The target is a flagellar protein from Halolactibacillus.

Target sequence: MGIDINPLPKQAMLPSTRQIKEPLKPSQTFQSVLQQKKSVLTLTKHAQERMVERNIVLNQEKWQSIATQVEKAKQKGITDSLVLTNEAALVVSAKNQTVITMMDRQEASEKIFTNINGTIIID

Starting nanobody, numbered sequentially along its chain: QVQLQESGGGLVQAGGSLRLSCTASGRTDSIATMGWFRQAPGKEREFVATVMWSAGNTDYADSVKGRFTISRDNAKNTVYLQMNSLKPEDTAVYYCAASRTVILQNASQADYWGQGTQVTVSS

Computed backbone of the complex, before any changes:
Amino acid sequence: MGIDINPLPKQAMLPSTRQIKEPLKPSQTFQSVLQQKKSVLTLTKHAQERMVERNIVLNQEKWQSIATQVEKAKQKGITDSLVLTNEAALVVSAKNQTVITMMDRQEASEKIFTNINGTIIID
Amino acid sequence: QVQLQESGGGLVQAGGSLRLSCTASGRTDSIATMGWFRQAPGKEREFVATVMWSAGNTDYADSVKGRFTISRDNAKNTVYLQMNSLKPEDTAVYYCAASRTVILQNASQADYWGQGTQVTVSS
Repeated sequence: MGIDINPLPKQAMLPSTRQIKEPLKPSQTFQSVLQQKKSVLTLTKHAQERMVERNIVLNQEKWQSIATQVEKAKQKGITDSLVLTNEAALVVSAKNQTVITMMDRQEASEKIFTNINGTIIID
Repeated sequence: QVQLQESGGGLVQAGGSLRLSCTASGRTDSIATMGWFRQAPGKEREFVATVMWSAGNTDYADSVKGRFTISRDNAKNTVYLQMNSLKPEDTAVYYCAASRTVILQNASQADYWGQGTQVTVSS
């Protein structure tokens, strides 16, 4: 069809996003939309260096799970969280949504974590 | 602040290969993740591949695993997408994307976009 049916182009910068006017059904759906908009997680320089030094590899699906759970923790008032995955332990500021440091699981097994008020386990 | 320029698109027969390049310029020290998305006519922009800039961790859409390889050259601020065993279904405009965060698996997570390069795979 040569007619530009969407002359108001959802300019390509949008993903397969639904219009903001799309009907939201349950509160569960609404929270899903908020999580997508707020699933932003950064790393400190220190955490990036540790990830390289320890050859820690987390795929994007795992990072998304971590970011989602950290956001939920923040909403519950958690400020500092320990995140455990099969690959690594991460110390995360839930307040700032920032990974402060990380270590492989062997190193983590010998550590005492302090000032943690939430724990997130992701398989 | 960050400009992304793709190159390397073109017409290729099924079973063939192409290599796309994307060079970042500007304030590139803020980039944590880069990747590729594609958009076929009449479809939504979809994730193809991503690489973490510092650590080199990669991830791929299921539809391209084993055929496409993403890599980066930090010295040139460039990411590459090597596309092998191309199929007509791979025909799309391919967009380079970059994010300031560790997650780049859907288009809403991209902070910067290139203008796109056309890849056409003929039967």

All structures and binding effects described here are computed, not measured.

## Mutant 1: Ala107Tyr

Relative to the starting design, our first template, Ala107Tyr seems to leave predicted complex formation unaffected. The alanine, in the binder's CDR3 loop, makes no stable contact, and although the binder shifts, the much larger tyrosine only grazes target Val33. The template keeps its alanine.

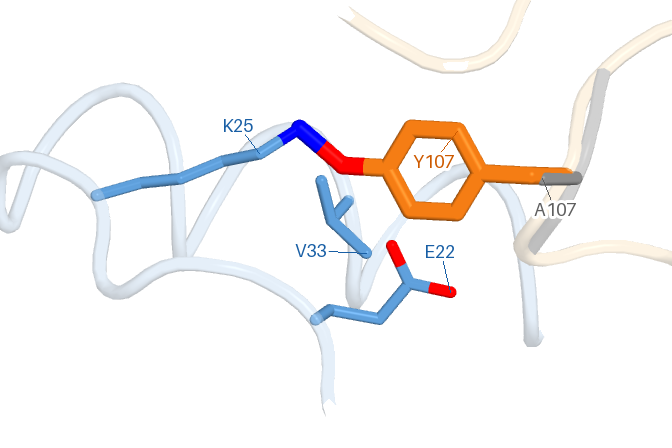
Ala107Tyr with target Glu22, Lys25 and Val33, the old binder superimposed on the new pose (old side chain gray, new orange, target residues blue). Dashes in these pictures mark polar contacts in a single prediction; some don't hold up in repeat predictions, and the text doesn't count them.

## Mutant 2: Gln105Asn

For this binder, Gln105Asn is predicted to help binding greatly. The CDR3 glutamine lies against Gln60 and Gln64 of a target helix and hydrogen-bonds to the latter. Asparagine, one methylene shorter, gives up Gln64 but still touches Gln60 and forms a backbone hydrogen bond with it.

The binder also repositions, so that its Gln109 rests against target Lys38 and its Asp111 forms a salt bridge with the same lysine. The gain may therefore reflect a better fit of the whole loop. This mutant becomes the template.

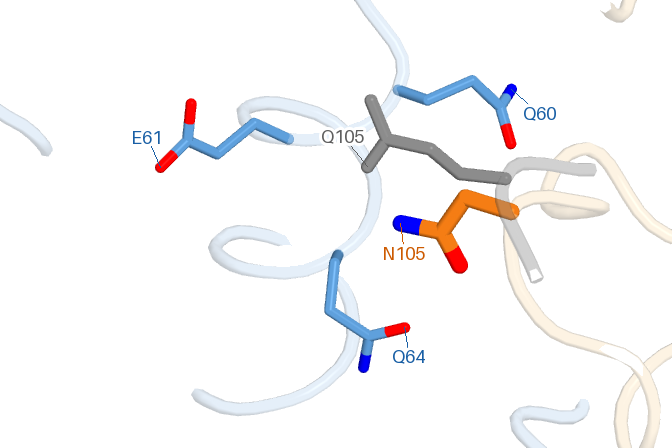
Gln105Asn with target Gln60, Glu61 and Gln64.

## Mutant 3: Asn57Gly, Ile103Gly, Ser108Leu

Bearing Asn57Gly, Ile103Gly and Ser108Leu, the binder is predicted to bind far less strongly. In the template, Asn57 of CDR2 hydrogen-bonds to the backbone of target Ile56 and touches Val57. In CDR3, Ile103 lies against target Trp63 and Gln64, while Ser108 only brushes target Lys38.

The mutant cannot be placed reliably on the target. The glycines remove contacting side chains and may loosen both loops, a plausible cause of the loss.

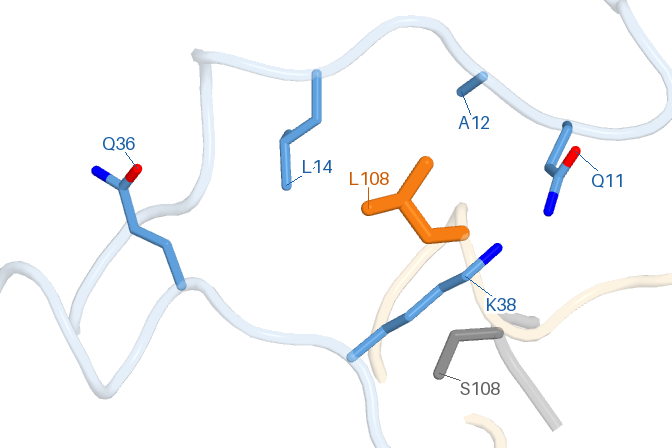
Ser108Leu with target Gln11, Ala12, Leu14, Gln36 and Lys38.

## Mutant 4: Ile103Trp

Taken on its own, Ile103Trp appears to strongly disfavor binding in the model. Tryptophan retains the isoleucine's contact with target Gln64 but loses Trp63. The binder shifts, and its CDR2 loses contacts with target Met51, Ile56 and Gln60. The indole is probably too bulky for this spot on the helix, so its effects reach a neighboring loop.

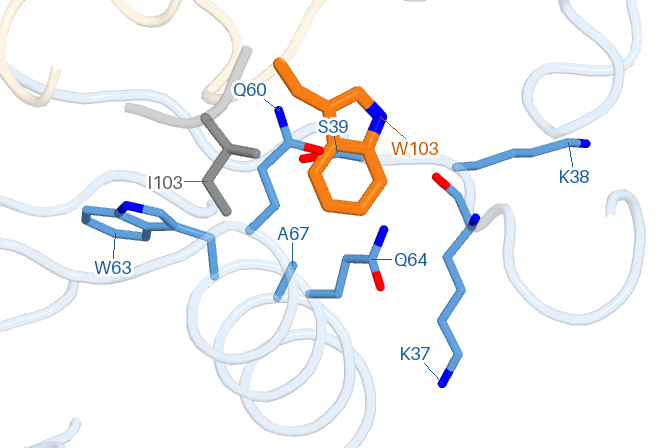
Ile103Trp with target Ser39, Gln60, Trp63, Gln64 and Ala67.

## Mutant 5: Val102Pro, Leu104Phe, Ser108Glu

For the CDR3 variant with Val102Pro, Leu104Phe and Ser108Glu, we would expect binding to be weaker than the template's. Binder Val102 pairs backbone to backbone with target Leu41 and nestles against the hydrophobic target residues Leu41, Leu43 and Trp63. Proline, which has no amide hydrogen, loses both the pairing and the packing with Leu41, although binder Thr101 now bonds to that backbone.

Binder Phe104 preserves the backbone bond to target Gln60, and Glu108 finds no stable partner. Proline is a likely cause, but its effect is not isolated.

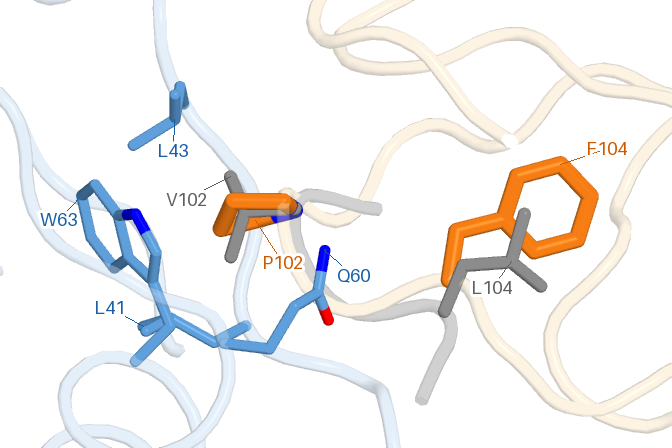
Val102Pro and Leu104Phe with target Leu41, Leu43, Gln60 and Trp63.

## Mutant 6: Asp59Asn, Ile103Val

Relative to the template, Asp59Asn with Ile103Val seems to sharply disfavor predicted complex formation. Valine still reaches target Trp63 and Gln64, but the CDR2 asparagine lacks the aspartate's hydrogen bond to the backbone of target Gln60. In the shifted complex, binder Leu104 and Asn105 also lose their backbone bonds to Gln60. Two conservative substitutions can apparently undo a polar network between them.

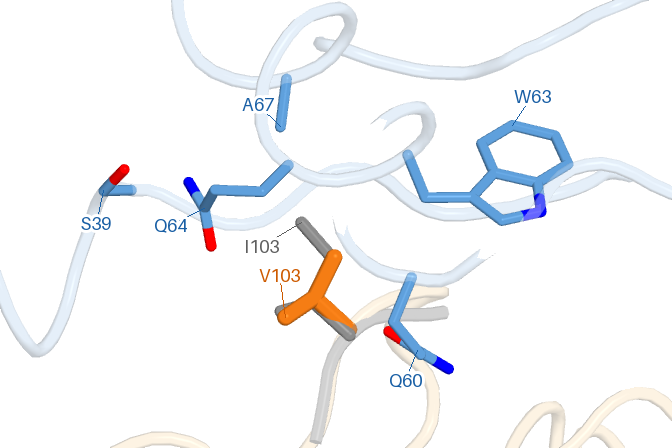
Ile103Val with target Ser39, Gln60, Trp63, Gln64 and Ala67.

## Mutant 7: Asp59Phe, Arg100Thr

For this binder, Asp59Phe with Arg100Thr is predicted to hinder binding severely. Phenylalanine lies against target Asn59 and Gln60, but its ring cannot replace the aspartate's hydrogen bond, and binder Val102 loses its backbone bond to Gln60 as well. CDR3 position 100 merely skims target Thr42 with either side chain, so the disturbance around Gln60 is the likelier explanation.

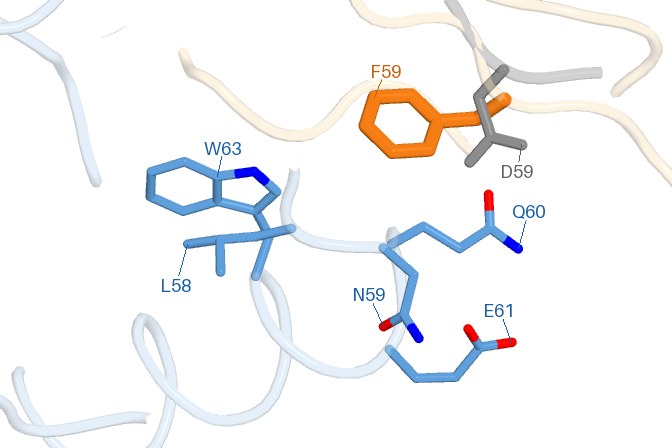
Asp59Phe with target Leu58, Asn59, Gln60, Glu61 and Trp63.

## Mutant 8: Met52Leu, Asn57Ile, Ile103Thr

Bearing Met52Leu, Asn57Ile and Ile103Thr, the binder is expected to bind much less strongly. No reliable complex emerges, so we reason from the template, where Met52 of CDR2 touches target Met51 and Trp63. Isoleucine at binder position 57 offers no side-chain hydrogen bond, and threonine at 103 would put a hydroxyl beside target Trp63. Either could contribute.

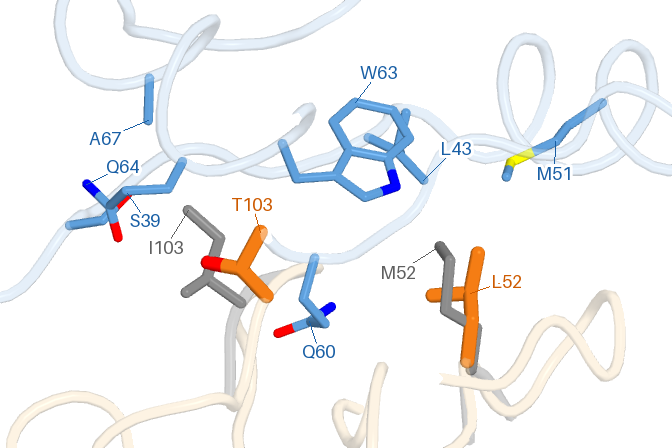
Ile103Thr and Met52Leu superimposed on the template's pose, with target Leu43, Met51, Trp63 and Gln64.

## Mutant 9: Leu104Thr

Taken on its own, Leu104Thr appears to disfavor predicted binding heavily, and the mutant's placement is uncertain. The leucine's contact with target Gln60 is a backbone hydrogen bond, which threonine could also make, so the contacts do not explain the loss. Perhaps leucine supports the shape of CDR3 in a way that a small, β-branched residue cannot.

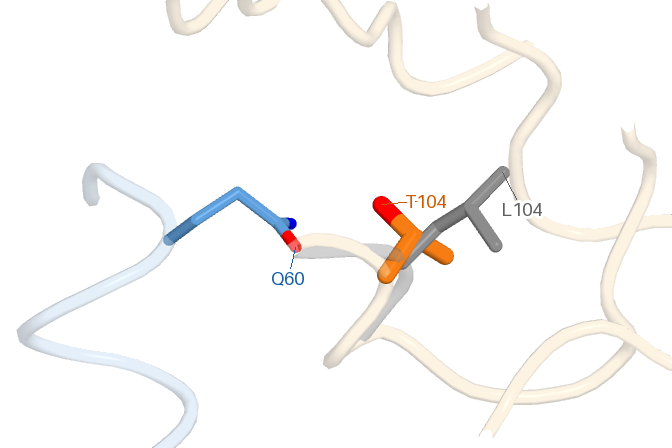
Leu104Thr superimposed on the template's pose, with target Gln60.

## Mutant 10: Thr50Val, Thr101His, Ile103Phe

For the variant with Thr50Val, Thr101His and Ile103Phe, we would expect far weaker binding than the template's. Histidine adds target Thr42 to an existing contact with Val40, and phenylalanine reaches target Ser39 and Ala67 besides Trp63 and Gln64.

However, the binder moves. In its CDR2, Val50 leaves target Gln60, Asp59 loses its hydrogen bond there, and Asn57 trades target Ile56 and Val57 for Leu58. Extra local contacts need not improve the interface as a whole.

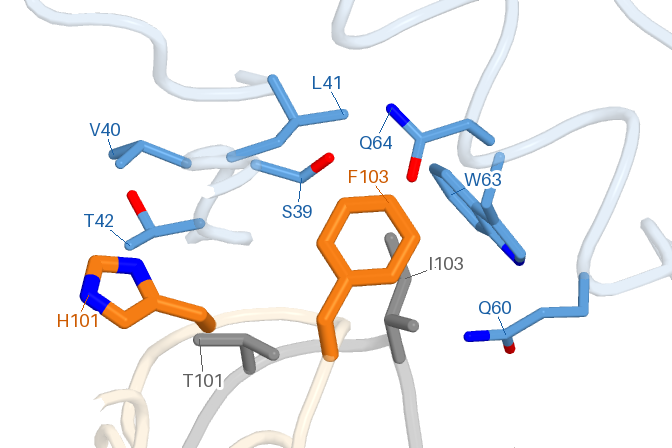
Ile103Phe and Thr101His with target Ser39, Val40, Thr42, Trp63 and Gln64.

## Mutant 11: Met52Leu

Relative to the template, Met52Leu seems to leave computed complex formation about the same. Leucine keeps the contact with target Met51 and loses Trp63, suggesting some latitude at this hydrophobic position. The result also points to the other two substitutions as the trouble in mutant 8. The template retains methionine.

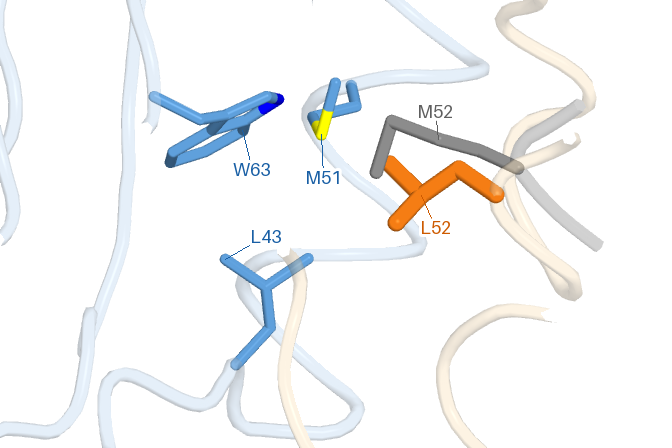
Met52Leu with target Leu43, Met51 and Trp63.

## Mutant 12: Ala55Val, Asp59Leu, Asp111Gln

For this binder, the combination of Ala55Val, Asp59Leu and Asp111Gln is predicted to be roughly binding-neutral. The CDR2 valine touches target Met51 as alanine does. Leucine stays against target Gln60 without the hydrogen bond, and glutamine forfeits the salt bridge to target Lys38. Neither aspartate appears indispensable, though gains and losses may cancel in the shifted complex. The template is unchanged.

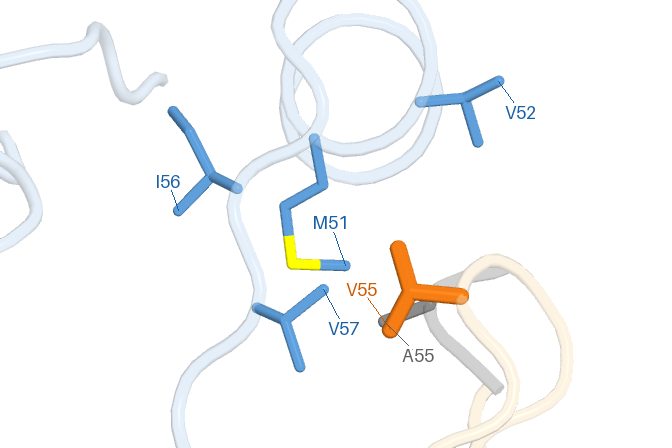
Ala55Val with target Met51, Val52, Ile56 and Val57, the old binder superimposed on the new pose.

## Mutant 13: Asn57Met, Leu104His, Gln109His

Bearing Asn57Met, Leu104His and Gln109His, the binder is predicted to bind far more weakly, with no well-defined complex. Methionine cannot reproduce the asparagine's bond to target Ile56. Replacing Gln109 endangers its packing against target Lys38 and Ser39 and its bond to the Ser39 backbone. Given mutant 9, losing binder Leu104 might alone suffice.

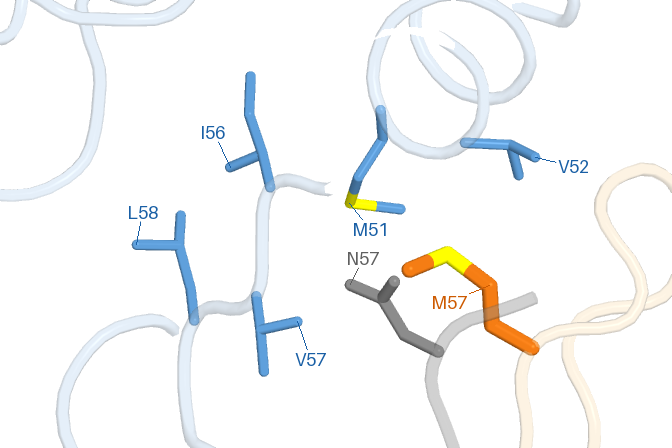
Asn57Met with target Met51, Val52, Ile56, Val57 and Leu58.

## Mutant 14: Thr50Leu, Asp59Ile, Asp111Asn

Taken together, Thr50Leu, Asp59Ile and Asp111Asn appear to strongly disfavor modelled binding, and no dependable arrangement is found. Binder Thr50 and Asp59 both adjoin target Gln60, so two larger hydrophobic side chains may crowd this polar residue. Asn111 lacks the charge that pairs with target Lys38, but mutant 12 tolerates a similar loss.

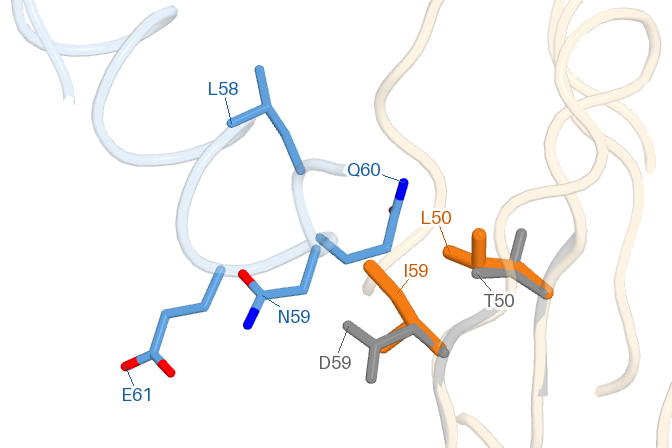
Asp59Ile and Thr50Leu superimposed on the template's pose, with target Leu58, Asn59, Gln60 and Glu61.

## Mutant 15: Asn57Phe, Leu104Gln

For the variant with Asn57Phe and Leu104Gln, we would expect binding to be much weaker than the template's. Its position on the target is unresolved. A bulky ring replaces the amide that bonds to the backbone of target Ile56, and a polar residue again replaces the CDR3 leucine whose backbone holds target Gln60. The two effects cannot be separated.

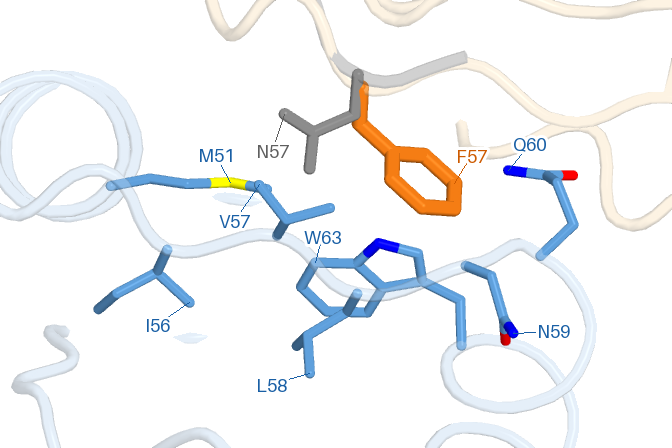
Asn57Phe superimposed on the template's pose, with target Met51, Ile56, Val57 and Leu58.

## Mutant 16: Thr33Val, Ser54Phe, Asn57Ser

Relative to the template, Thr33Val, Ser54Phe and Asn57Ser together seem to favor predicted complex formation. In CDR2, phenylalanine exchanges the serine's hydrogen bond to target Gln48 for packing against that helical residue. Ser57 gives up the bond to target Ile56 and only brushes Val57 and Leu58. CDR1 position 33, previously without a steady partner, now grazes target Gln60.

Elsewhere, binder Ile103 gains target Ser39, while some packing on target Met51 and Gln60 disappears. The new aromatic surface may explain the gain, but no substitution is tested alone. All three enter the template.

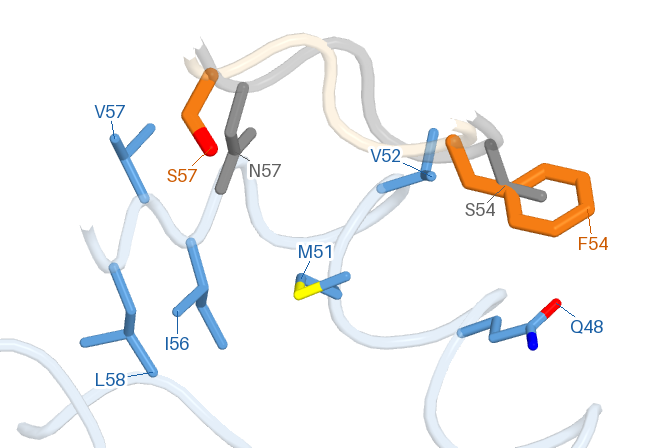
Asn57Ser and Ser54Phe with target Gln48, Met51, Val52, Ile56, Val57 and Leu58.

## Mutant 17: Ala55Gly, Ile103Leu

For this binder, Ala55Gly with Ile103Leu is predicted to help binding. Glycine gives up the alanine's contact with target Met51 and lightly touches Val52, Ile56 and Val57. Leucine keeps target Trp63 and Gln64 but releases Ser39.

Binder Phe54 now reaches target Val52, binder Ser57 bonds to the backbone of target Leu58, and binder Asn105 bonds to target Gln60, although binder Gln109 loses contacts with target Lys38 and Ser39. Glycine may let CDR2 settle while leucine preserves the aliphatic fit against the helix. Both substitutions are kept.

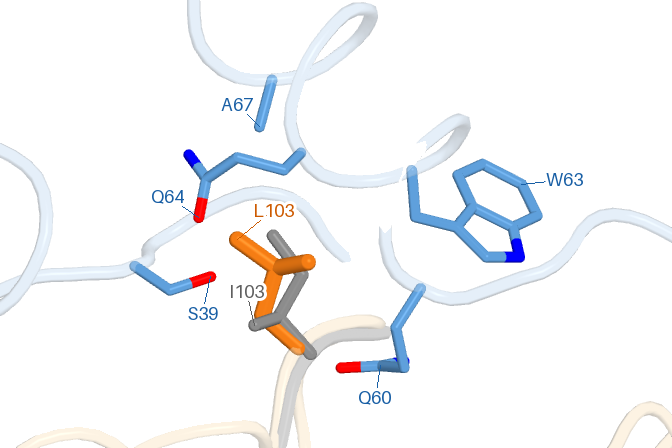
Ile103Leu with target Ser39, Gln60, Trp63, Gln64 and Ala67.

## The resulting design

Mutant 17 is the best design overall, with predicted binding far stronger than the starting nanobody's. It carries Thr33Val, Ser54Phe, Ala55Gly, Asn57Ser, Ile103Leu and Gln105Asn.

Final sequence: QVQLQESGGGLVQAGGSLRLSCTASGRTDSIAVMGWFRQAPGKEREFVATVMWFGGSTDYADSVKGRFTISRDNAKNTVYLQMNSLKPEDTAVYYCAASRTVLLNNASQADYWGQGTQVTVSS

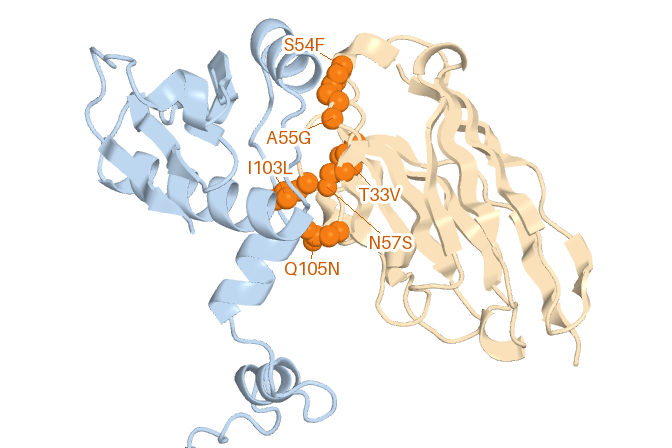
The final complex, with the target pale blue, the binder pale orange and side chains that differ from the start as orange spheres.

The predictions favor a binder whose CDR3 combines aliphatic side chains with backbone hydrogen bonds. Val102 pairs with target Leu41 and fits against Leu43 and Trp63, while neighboring Thr101 rests on target Val40. Leucine or isoleucine at binder position 103 suits target Trp63 and Gln64. Leucine at 104 and asparagine at 105 engage target Gln60, and the asparagine is the only gain traced to a single substitution.

In CDR2, the predictions favor Phe54 against target Gln48, Met51 and Val52, in combination with the small residues Gly55 and Ser57. Binder position 52 accepts methionine or leucine. Aspartate is a sound choice at 59, facing target Gln60, though leucine is tolerated in one combination.

The clearest things to avoid in the binder are tryptophan at 103 and threonine at 104. With less certainty, because these substitutions occur only alongside others, the predictions also disfavor proline at 102, phenylalanine or smaller residues at 103, other replacements of Leu104, large hydrophobic residues at 57, and hydrophobic replacements of Thr50.